The starting design is a 72-residue helical minibinder directed at Killer protein from Betaproteobacteria. All structures and binding outcomes described here come from computation, not measurement.

Target sequence: MVKTFRHKGLQKFFESGSLAGVQPHHAARLRMQLAALDTAQEIEDMSIPGFRLHPLKGREKGRWSIWVNGSWRLTFEFRDGDAYVLDYEDYH

Starting design: QKRLKEALRAYASDFAAFYVEAYEEGEMSEEEFRKALIWMLKVAFGKEPGDDLSPKELVEILEEAIKELRKQ

This is the structural model for those sequences.
């Protein structure tokens, strides 16, 4: 299940559907990606074609990344069936 | 895996739009796109599409499967 957020706009989007803190054209993608993440029991459940799931390295070791659009990523920690410290980042 | 299948079915239109938009915008190769559609049909709808179907044919099959799901 999705548990905690670093990104407050993403948190409001997940909790209420508010677009104020996210790119509006990502809304449908974020909705289905967050639903998949909330449903996942193991990290391998997120090995969905097109998501480009991969572990992060260095200072971000212990986090995972999935692709949203262009340079945008969803990042999170995943343990014991739960997702933590969700962020929504433009890597440009 | 039952939970993943149910989520894929519930958000099937969003997944389809994601794949089509990524492919049309040049962010997903044809090979990636075909694999994604075939995977989605198999996992979400229990379909085994043929190896030689075009991307357009795969989209049509997926759209019909989504339409049938919504009638239930």

The binder lays its first helix across the target. Its Y11, F15 and F18 gather around target M32, with F18 also reaching R29, G50, F51 and W67. Binder Y19 hydrogen-bonds to the backbone of target P49, while W39, from the binder's second helix, rests against the same target loop at I48 and P49. Binder D14, E21 and E32 form salt bridges with target R31, R29 and R52, respectively.

Each round changes the parent sequence, meaning the best design so far. Changes always refer to binder positions.

## Round 1: A22Y

Predicted binding strength for the A22Y variant is far lower than for the parent sequence. In the first helix, A22 sits against target W67. Tyrosine keeps that contact, reaches target R29 and hydrogen-bonds to the backbone of V68. However, binder Y11 and D14 lose target M32, and binder F15 loses target F51. The large ring may gain its contacts by levering the rest of the helix out of place.

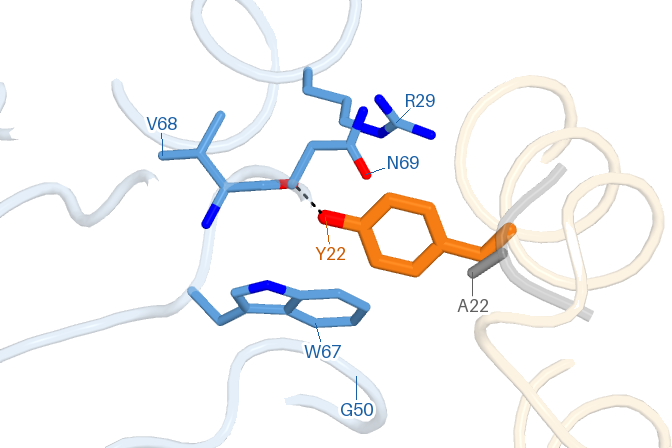
A22Y, with the old side chain in gray, the new one in orange and target residues including R29, W67 and V68 in blue. These views use one predicted model apiece and draw its polar contacts as dashes; the text counts only contacts that most of the models share.

## Round 2: Y11W+D14N+F18I+Y19F

Y11W+D14N+F18I+Y19F is predicted to weaken binding greatly. The binder shifts on the target: W11 only grazes target R31, N14 loses the salt bridge to it, and I18 lies against target A28 and R29, away from F51 and W67. Binder F19, lacking a hydroxyl, leaves target P49 for M32. With so much of the first helix altered, no single change can be blamed.

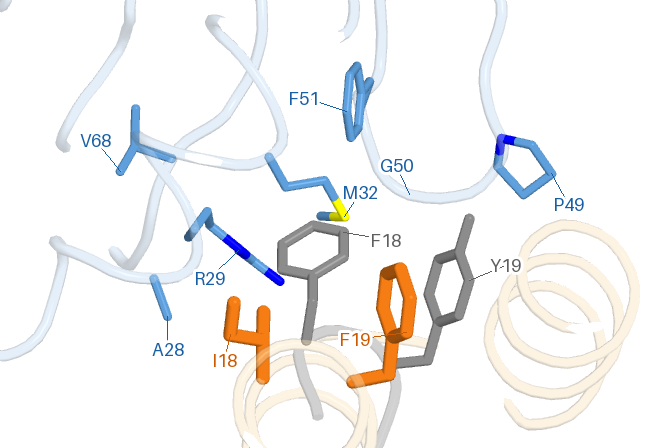
F18I and Y19F near target A28, R29, M32, P49 and F51.

## Round 3: W39M

The computed affinity of the W39M variant comes out behind that of the parent sequence. Tryptophan spans target I48 and P49, whereas methionine reaches only P49. Binder L4 picks up the I48 contact, but binder A7 loses target T39. A broad, rigid ring probably covers this nonpolar loop better than a slender, flexible chain.

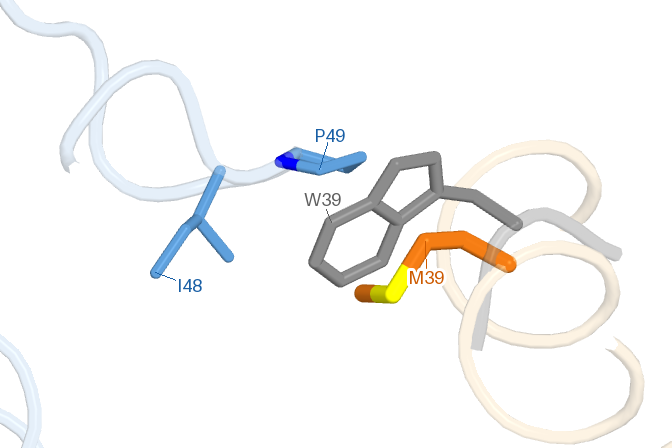
W39M beside target I48 and P49.

## Round 4: Y19E

Against the target, the Y19E variant is predicted to perform worse than the parent sequence. Glutamate trades the ring contact and backbone hydrogen bond at target P49 for a salt bridge with target R29. Binder L4 gains contacts, but binder F15 parts from target F51, among other losses. The new charge pair apparently cannot replace tyrosine's hold on the loop.

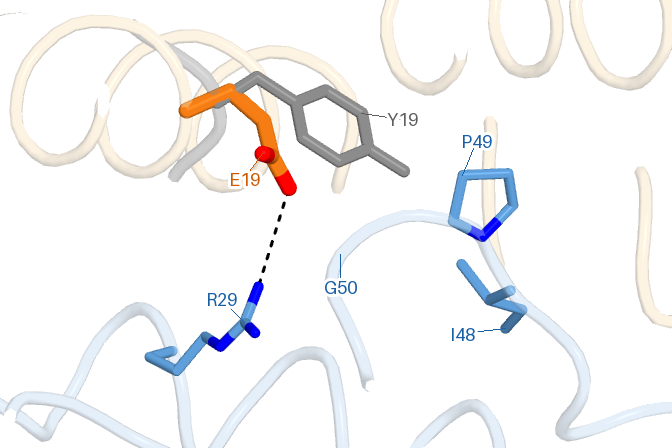
Y19E with target R29, I48, P49 and G50.

## Round 5: L4P+Y11T+E25T+W39M

Modelled binding for the L4P+Y11T+E25T+W39M variant seems far weaker than for the parent sequence. Threonine is too short to cover target R31, M32 and A35 as Y11 does, and T25 loses an already faint contact. Binder P4 meets target D45, but proline may strain the first helix. W39M, unfavorable alone, again gives up target I48. The share of each change remains unresolved.

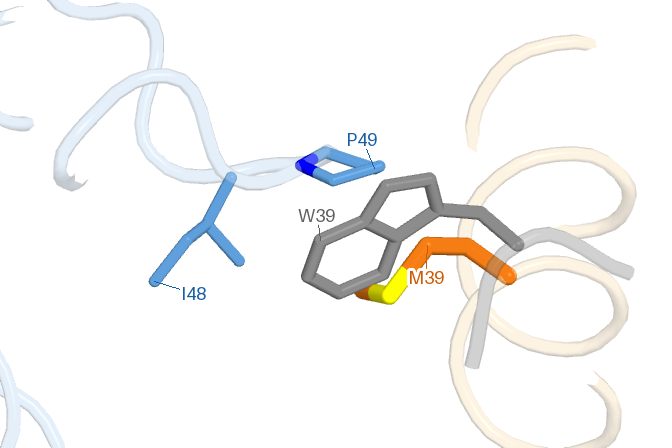
The W39M change of this combination, next to target I48 and P49.

## Round 6: R3E+F15L+Y19R+E27M

R3E+F15L+Y19R+E27M sharply weakens predicted binding. The variant cannot be placed reliably on the target, so there are no new contacts to interpret. In the parent sequence, R3 touches target Q41, F15 and Y19 present rings to target M32, F51 and P49, and E27 hydrogen-bonds to target N69 and G70. Disturbing all these sites together may leave too little to fix the binder's position.

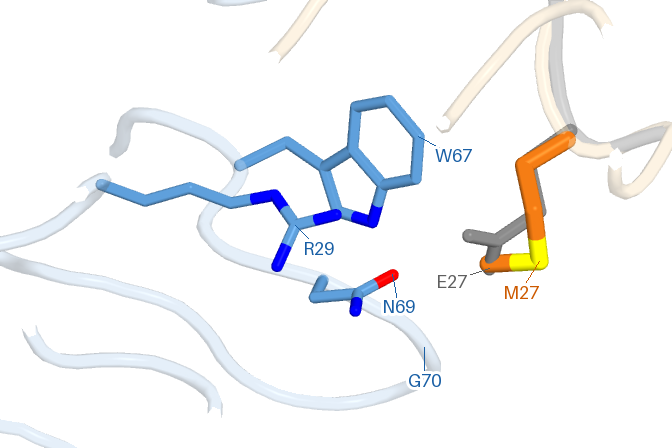
E27M with target R29, W67, N69 and G70.

## Round 7: E27D

Set against the parent sequence, the E27D variant comes out ahead in predicted affinity. This residue lies in the loop after the binder's first helix. Aspartate retains the backbone hydrogen bond to target R52 and the contact with W67, but drops the hydrogen bonds to N69 and G70. Binder E32 also loses its salt bridge with target R52.

These contacts do not explain the gain, although a shorter side chain may cost less to immobilize. E27D is carried forward into the parent sequence.

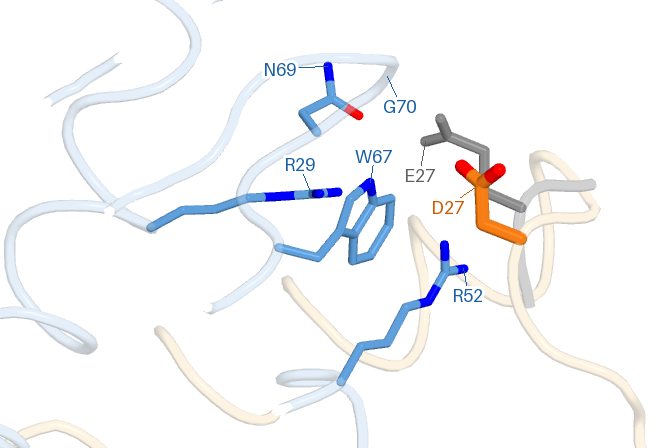
E27D among target R52, W67, N69 and G70.

## Round 8: L4K

The L4K variant is expected to perform about on par with the parent sequence. Near the start of the first helix, leucine only brushes target T39, D45 and I48, while lysine forms a salt bridge with D45. At the edge of an interface, such a pair may only repay the cost of taking its charges away from water. The change is not kept.

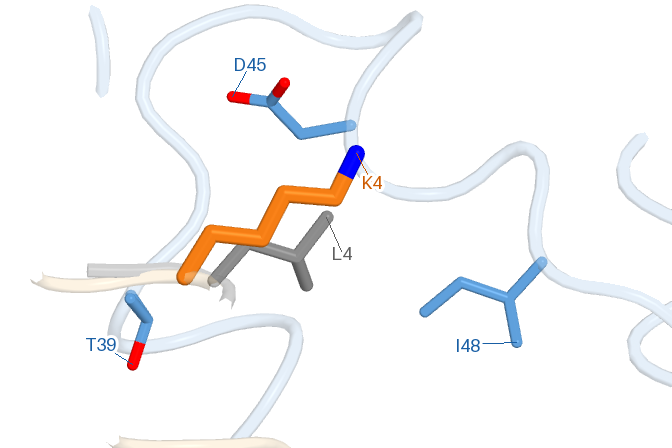
L4K near target T39, D45 and I48.

## Round 9: Y11W+F18M+E21V+D27K

Computed binding strength for the Y11W+F18M+E21V+D27K variant is much lower than for the parent sequence. W11 retains only target A35, and M18 keeps target R29 and M32 without reaching G50, F51 or W67. V21 cannot form the salt bridge with target R29, and K27 loses target R52 and W67. Removing acidic groups beside these arginines plausibly adds to the cost of the poorer packing.

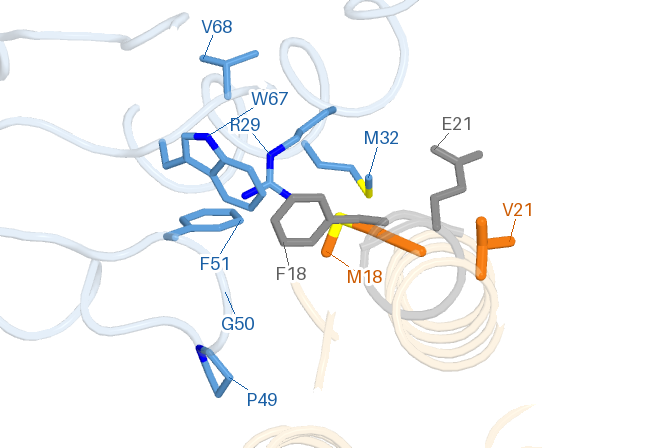
F18M and E21V with target R29, M32, G50, F51 and W67.

## Round 10: R3T+A7N+Y19M+W39L

R3T+A7N+Y19M+W39L is predicted to weaken binding by a wide margin. T3 has no lasting contact, and N7 moves from target T39 to target A36. M19 touches target G50 instead of bonding to P49, while L39 no longer reaches target I48. Losing both rings from this target loop is a likely cause, though the round does not separate the changes.

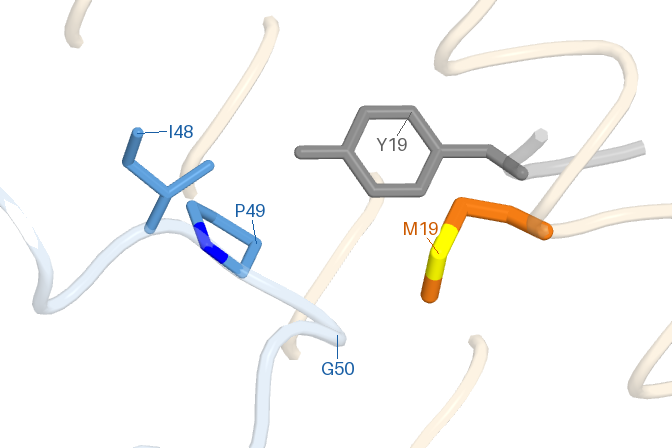
The Y19M change of this combination, beside target I48, P49 and G50.

## Round 11: F15M

The modelled affinity of the F15M variant falls far behind that of the parent sequence. From the middle of the first helix, methionine touches target M32 and F51 just as phenylalanine does, so the contacts alone do not account for the loss. A flat ring may fill this space more snugly than a flexible chain with the same neighbors.

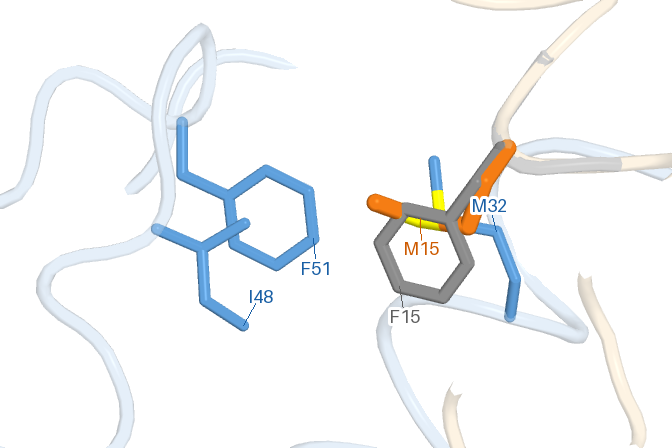
F15M with target M32, I48 and F51.

## Round 12: R3Q+A7P+Y11K+E21K

Against the target, the R3Q+A7P+Y11K+E21K variant is expected to perform far worse than the parent sequence. Q3 remains marginal, but P7 loses target T39 and places a helix breaker within the first helix. K11 and K21 bring positive charge toward target R31 and R29, replacing a ring contact and a salt bridge. Binder D14 also loses its salt bridge, and binder F18 leaves target M32. Repulsion and helix distortion may both contribute.

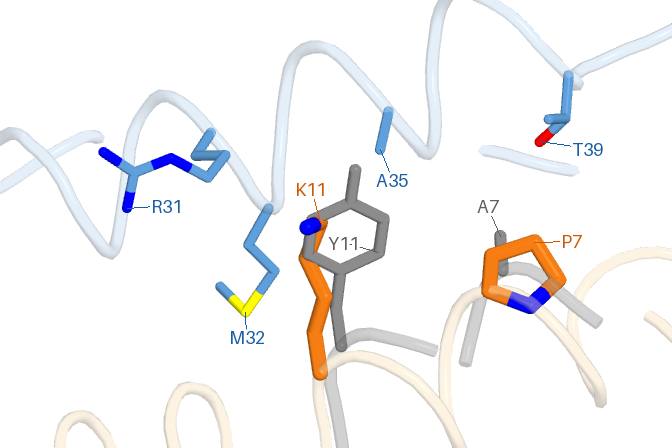
Y11K and A7P alongside target R31, M32, A35 and T39.

## Round 13: A22I

Predicted binding strength for the A22I variant seems roughly level with the parent sequence. Isoleucine lies against target W67 as alanine does, and the other contacts hold. Taken with round 1, this suggests room for a moderately larger aliphatic group, though not for tyrosine. The parent sequence stays as it is.

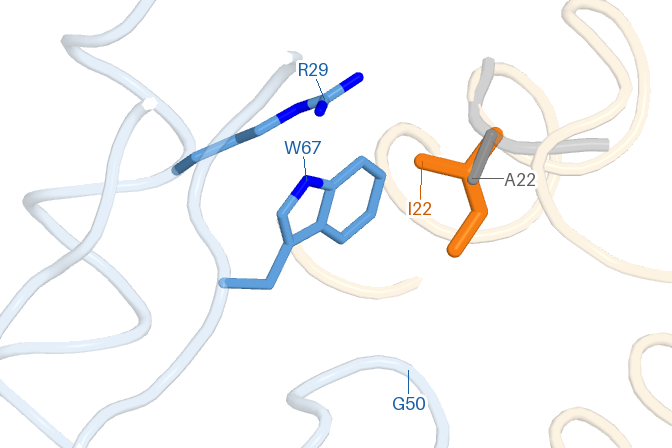
A22I near target R29, G50 and W67.

## Round 14: Y19M

Y19M greatly weakens computed binding. As in round 10, methionine settles against target G50 and loses both the packing and the hydrogen bond at P49. Binder D14, F15 and F18 also lose target M32, F51 and G50, respectively. This change alone is therefore enough for a large predicted loss. Together with Y19E, it suggests that tyrosine's grip on the loop helps seat the neighboring side chains.

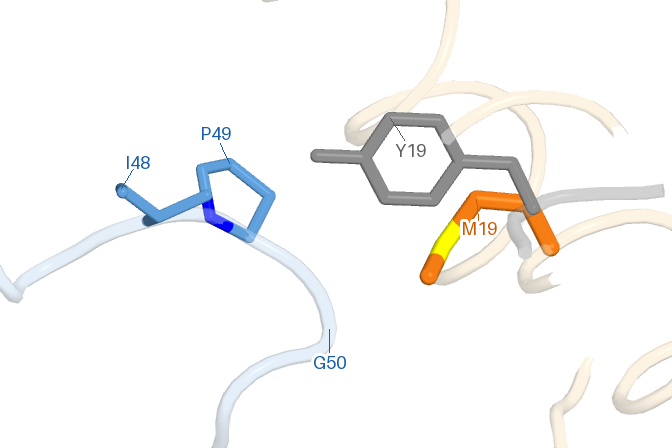
Y19M beside target I48, P49 and G50.

## Round 15: F18H

In predicted affinity, the F18H variant comes out far behind the parent sequence. Histidine stays against target R29 and M32 and adds a hydrogen bond to R29, but it loses target G50, F51 and W67. The smaller, more polar ring appears poorly suited to this largely hydrophobic patch, and the hydrogen bond seems not to compensate.

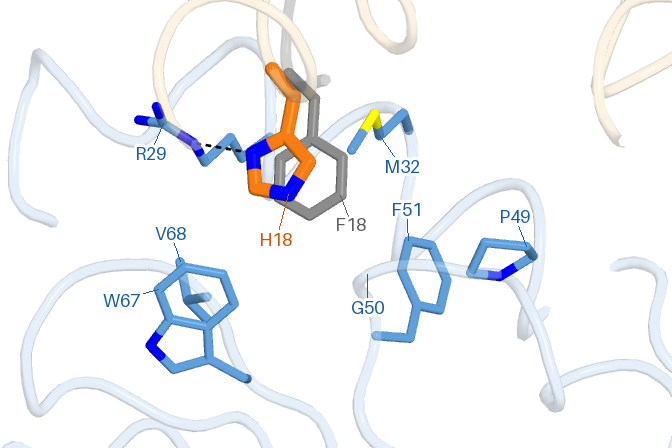
F18H among target R29, M32, G50, F51 and W67.

## Round 16: K5R+A7F+A22I+K56E

Against the target, the K5R+A7F+A22I+K56E variant is predicted to perform better than the parent sequence. Where A7 touches only target T39, F7 spreads along the target helix over A35, A36 and T39. Binder F15 also gains target I48, and I22 remains against target W67. Neither position 5 in the binder's first helix nor position 56 in its third has a lasting target contact, before or after.

The added nonpolar coverage makes A7F the likeliest contributor, especially as A22I alone makes little difference, but no variant isolates it. All four changes are carried forward.

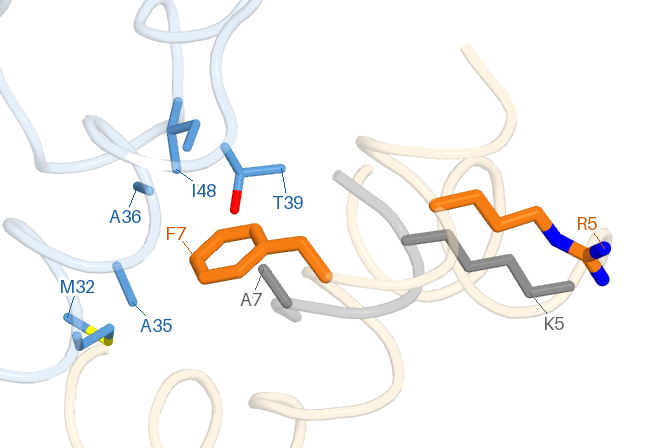
A7F and K5R with target A35, A36, T39 and I48.

## Round 17: F15W

Modelled binding strength for the F15W variant is far lower than for the new parent sequence. Tryptophan keeps phenylalanine's contacts with target M32, I48 and F51, but binder Y11 loses target A35 and binder F18 loses target G50. The bulkier ring may push its neighbors off the surface. With F15M, this points to a site closely matched to phenylalanine, which is retained.

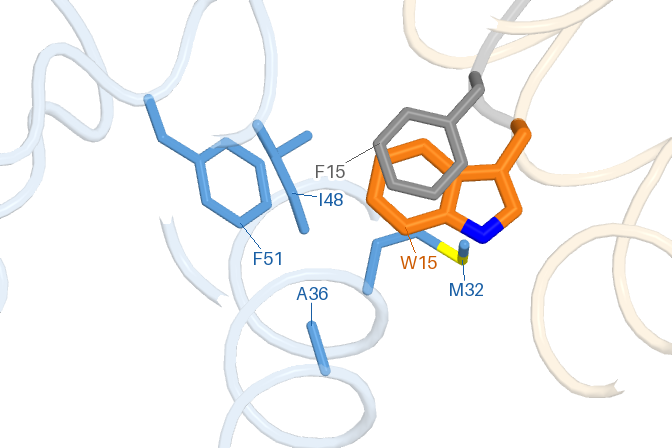
F15W with target M32, A36, I48 and F51.

## The final design

The best design overall is that of round 16, which differs from the start by K5R+A7F+A22I+E27D+K56E. It is predicted to bind better than the starting design, and its interface is modelled with confidence.

Final sequence: QKRLREFLRAYASDFAAFYVEIYEEGDMSEEEFRKALIWMLKVAFGKEPGDDLSPEELVEILEEAIKELRKQ

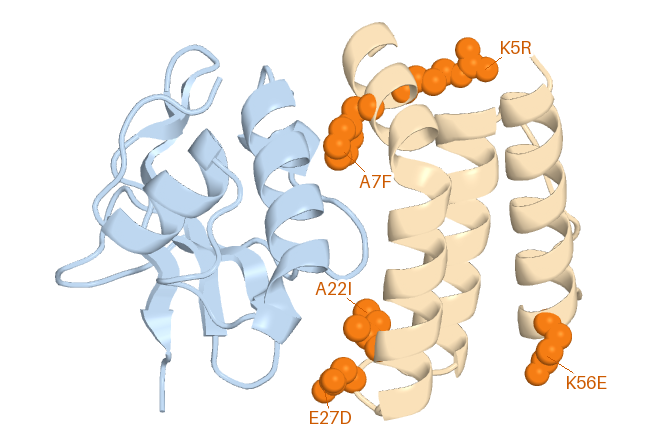
The whole final complex, with the target in pale blue, the binder in pale orange and the side chains that differ from the start as orange spheres.

## What the target wants from a binder

The predictions favor a helix with an aromatic face. Binder F7 and Y11 cover the target helix between R31 and T39, while binder F15 and F18 bridge target M32 and F51. Phenylalanine is preferred over methionine or tryptophan at position 15, and over histidine at 18. The target's I48 and P49 loop favors tryptophan at binder position 39 and tyrosine at 19, which supplies both a ring and a hydrogen bond to the target backbone.

Around this core, the favored design keeps acidic D14 and E21 opposite target R31 and R29, although neither is tested alone. Beside target W67, the predictions prefer aspartate to glutamate at binder position 27 and accept alanine or isoleucine at 22.

They argue against tyrosine at 22 and against trading core rings for flexible or polar side chains, even when a salt bridge or hydrogen bond is gained. Prolines in the first helix and positive charges facing the target's arginines also look best avoided, though that evidence comes only from combined changes.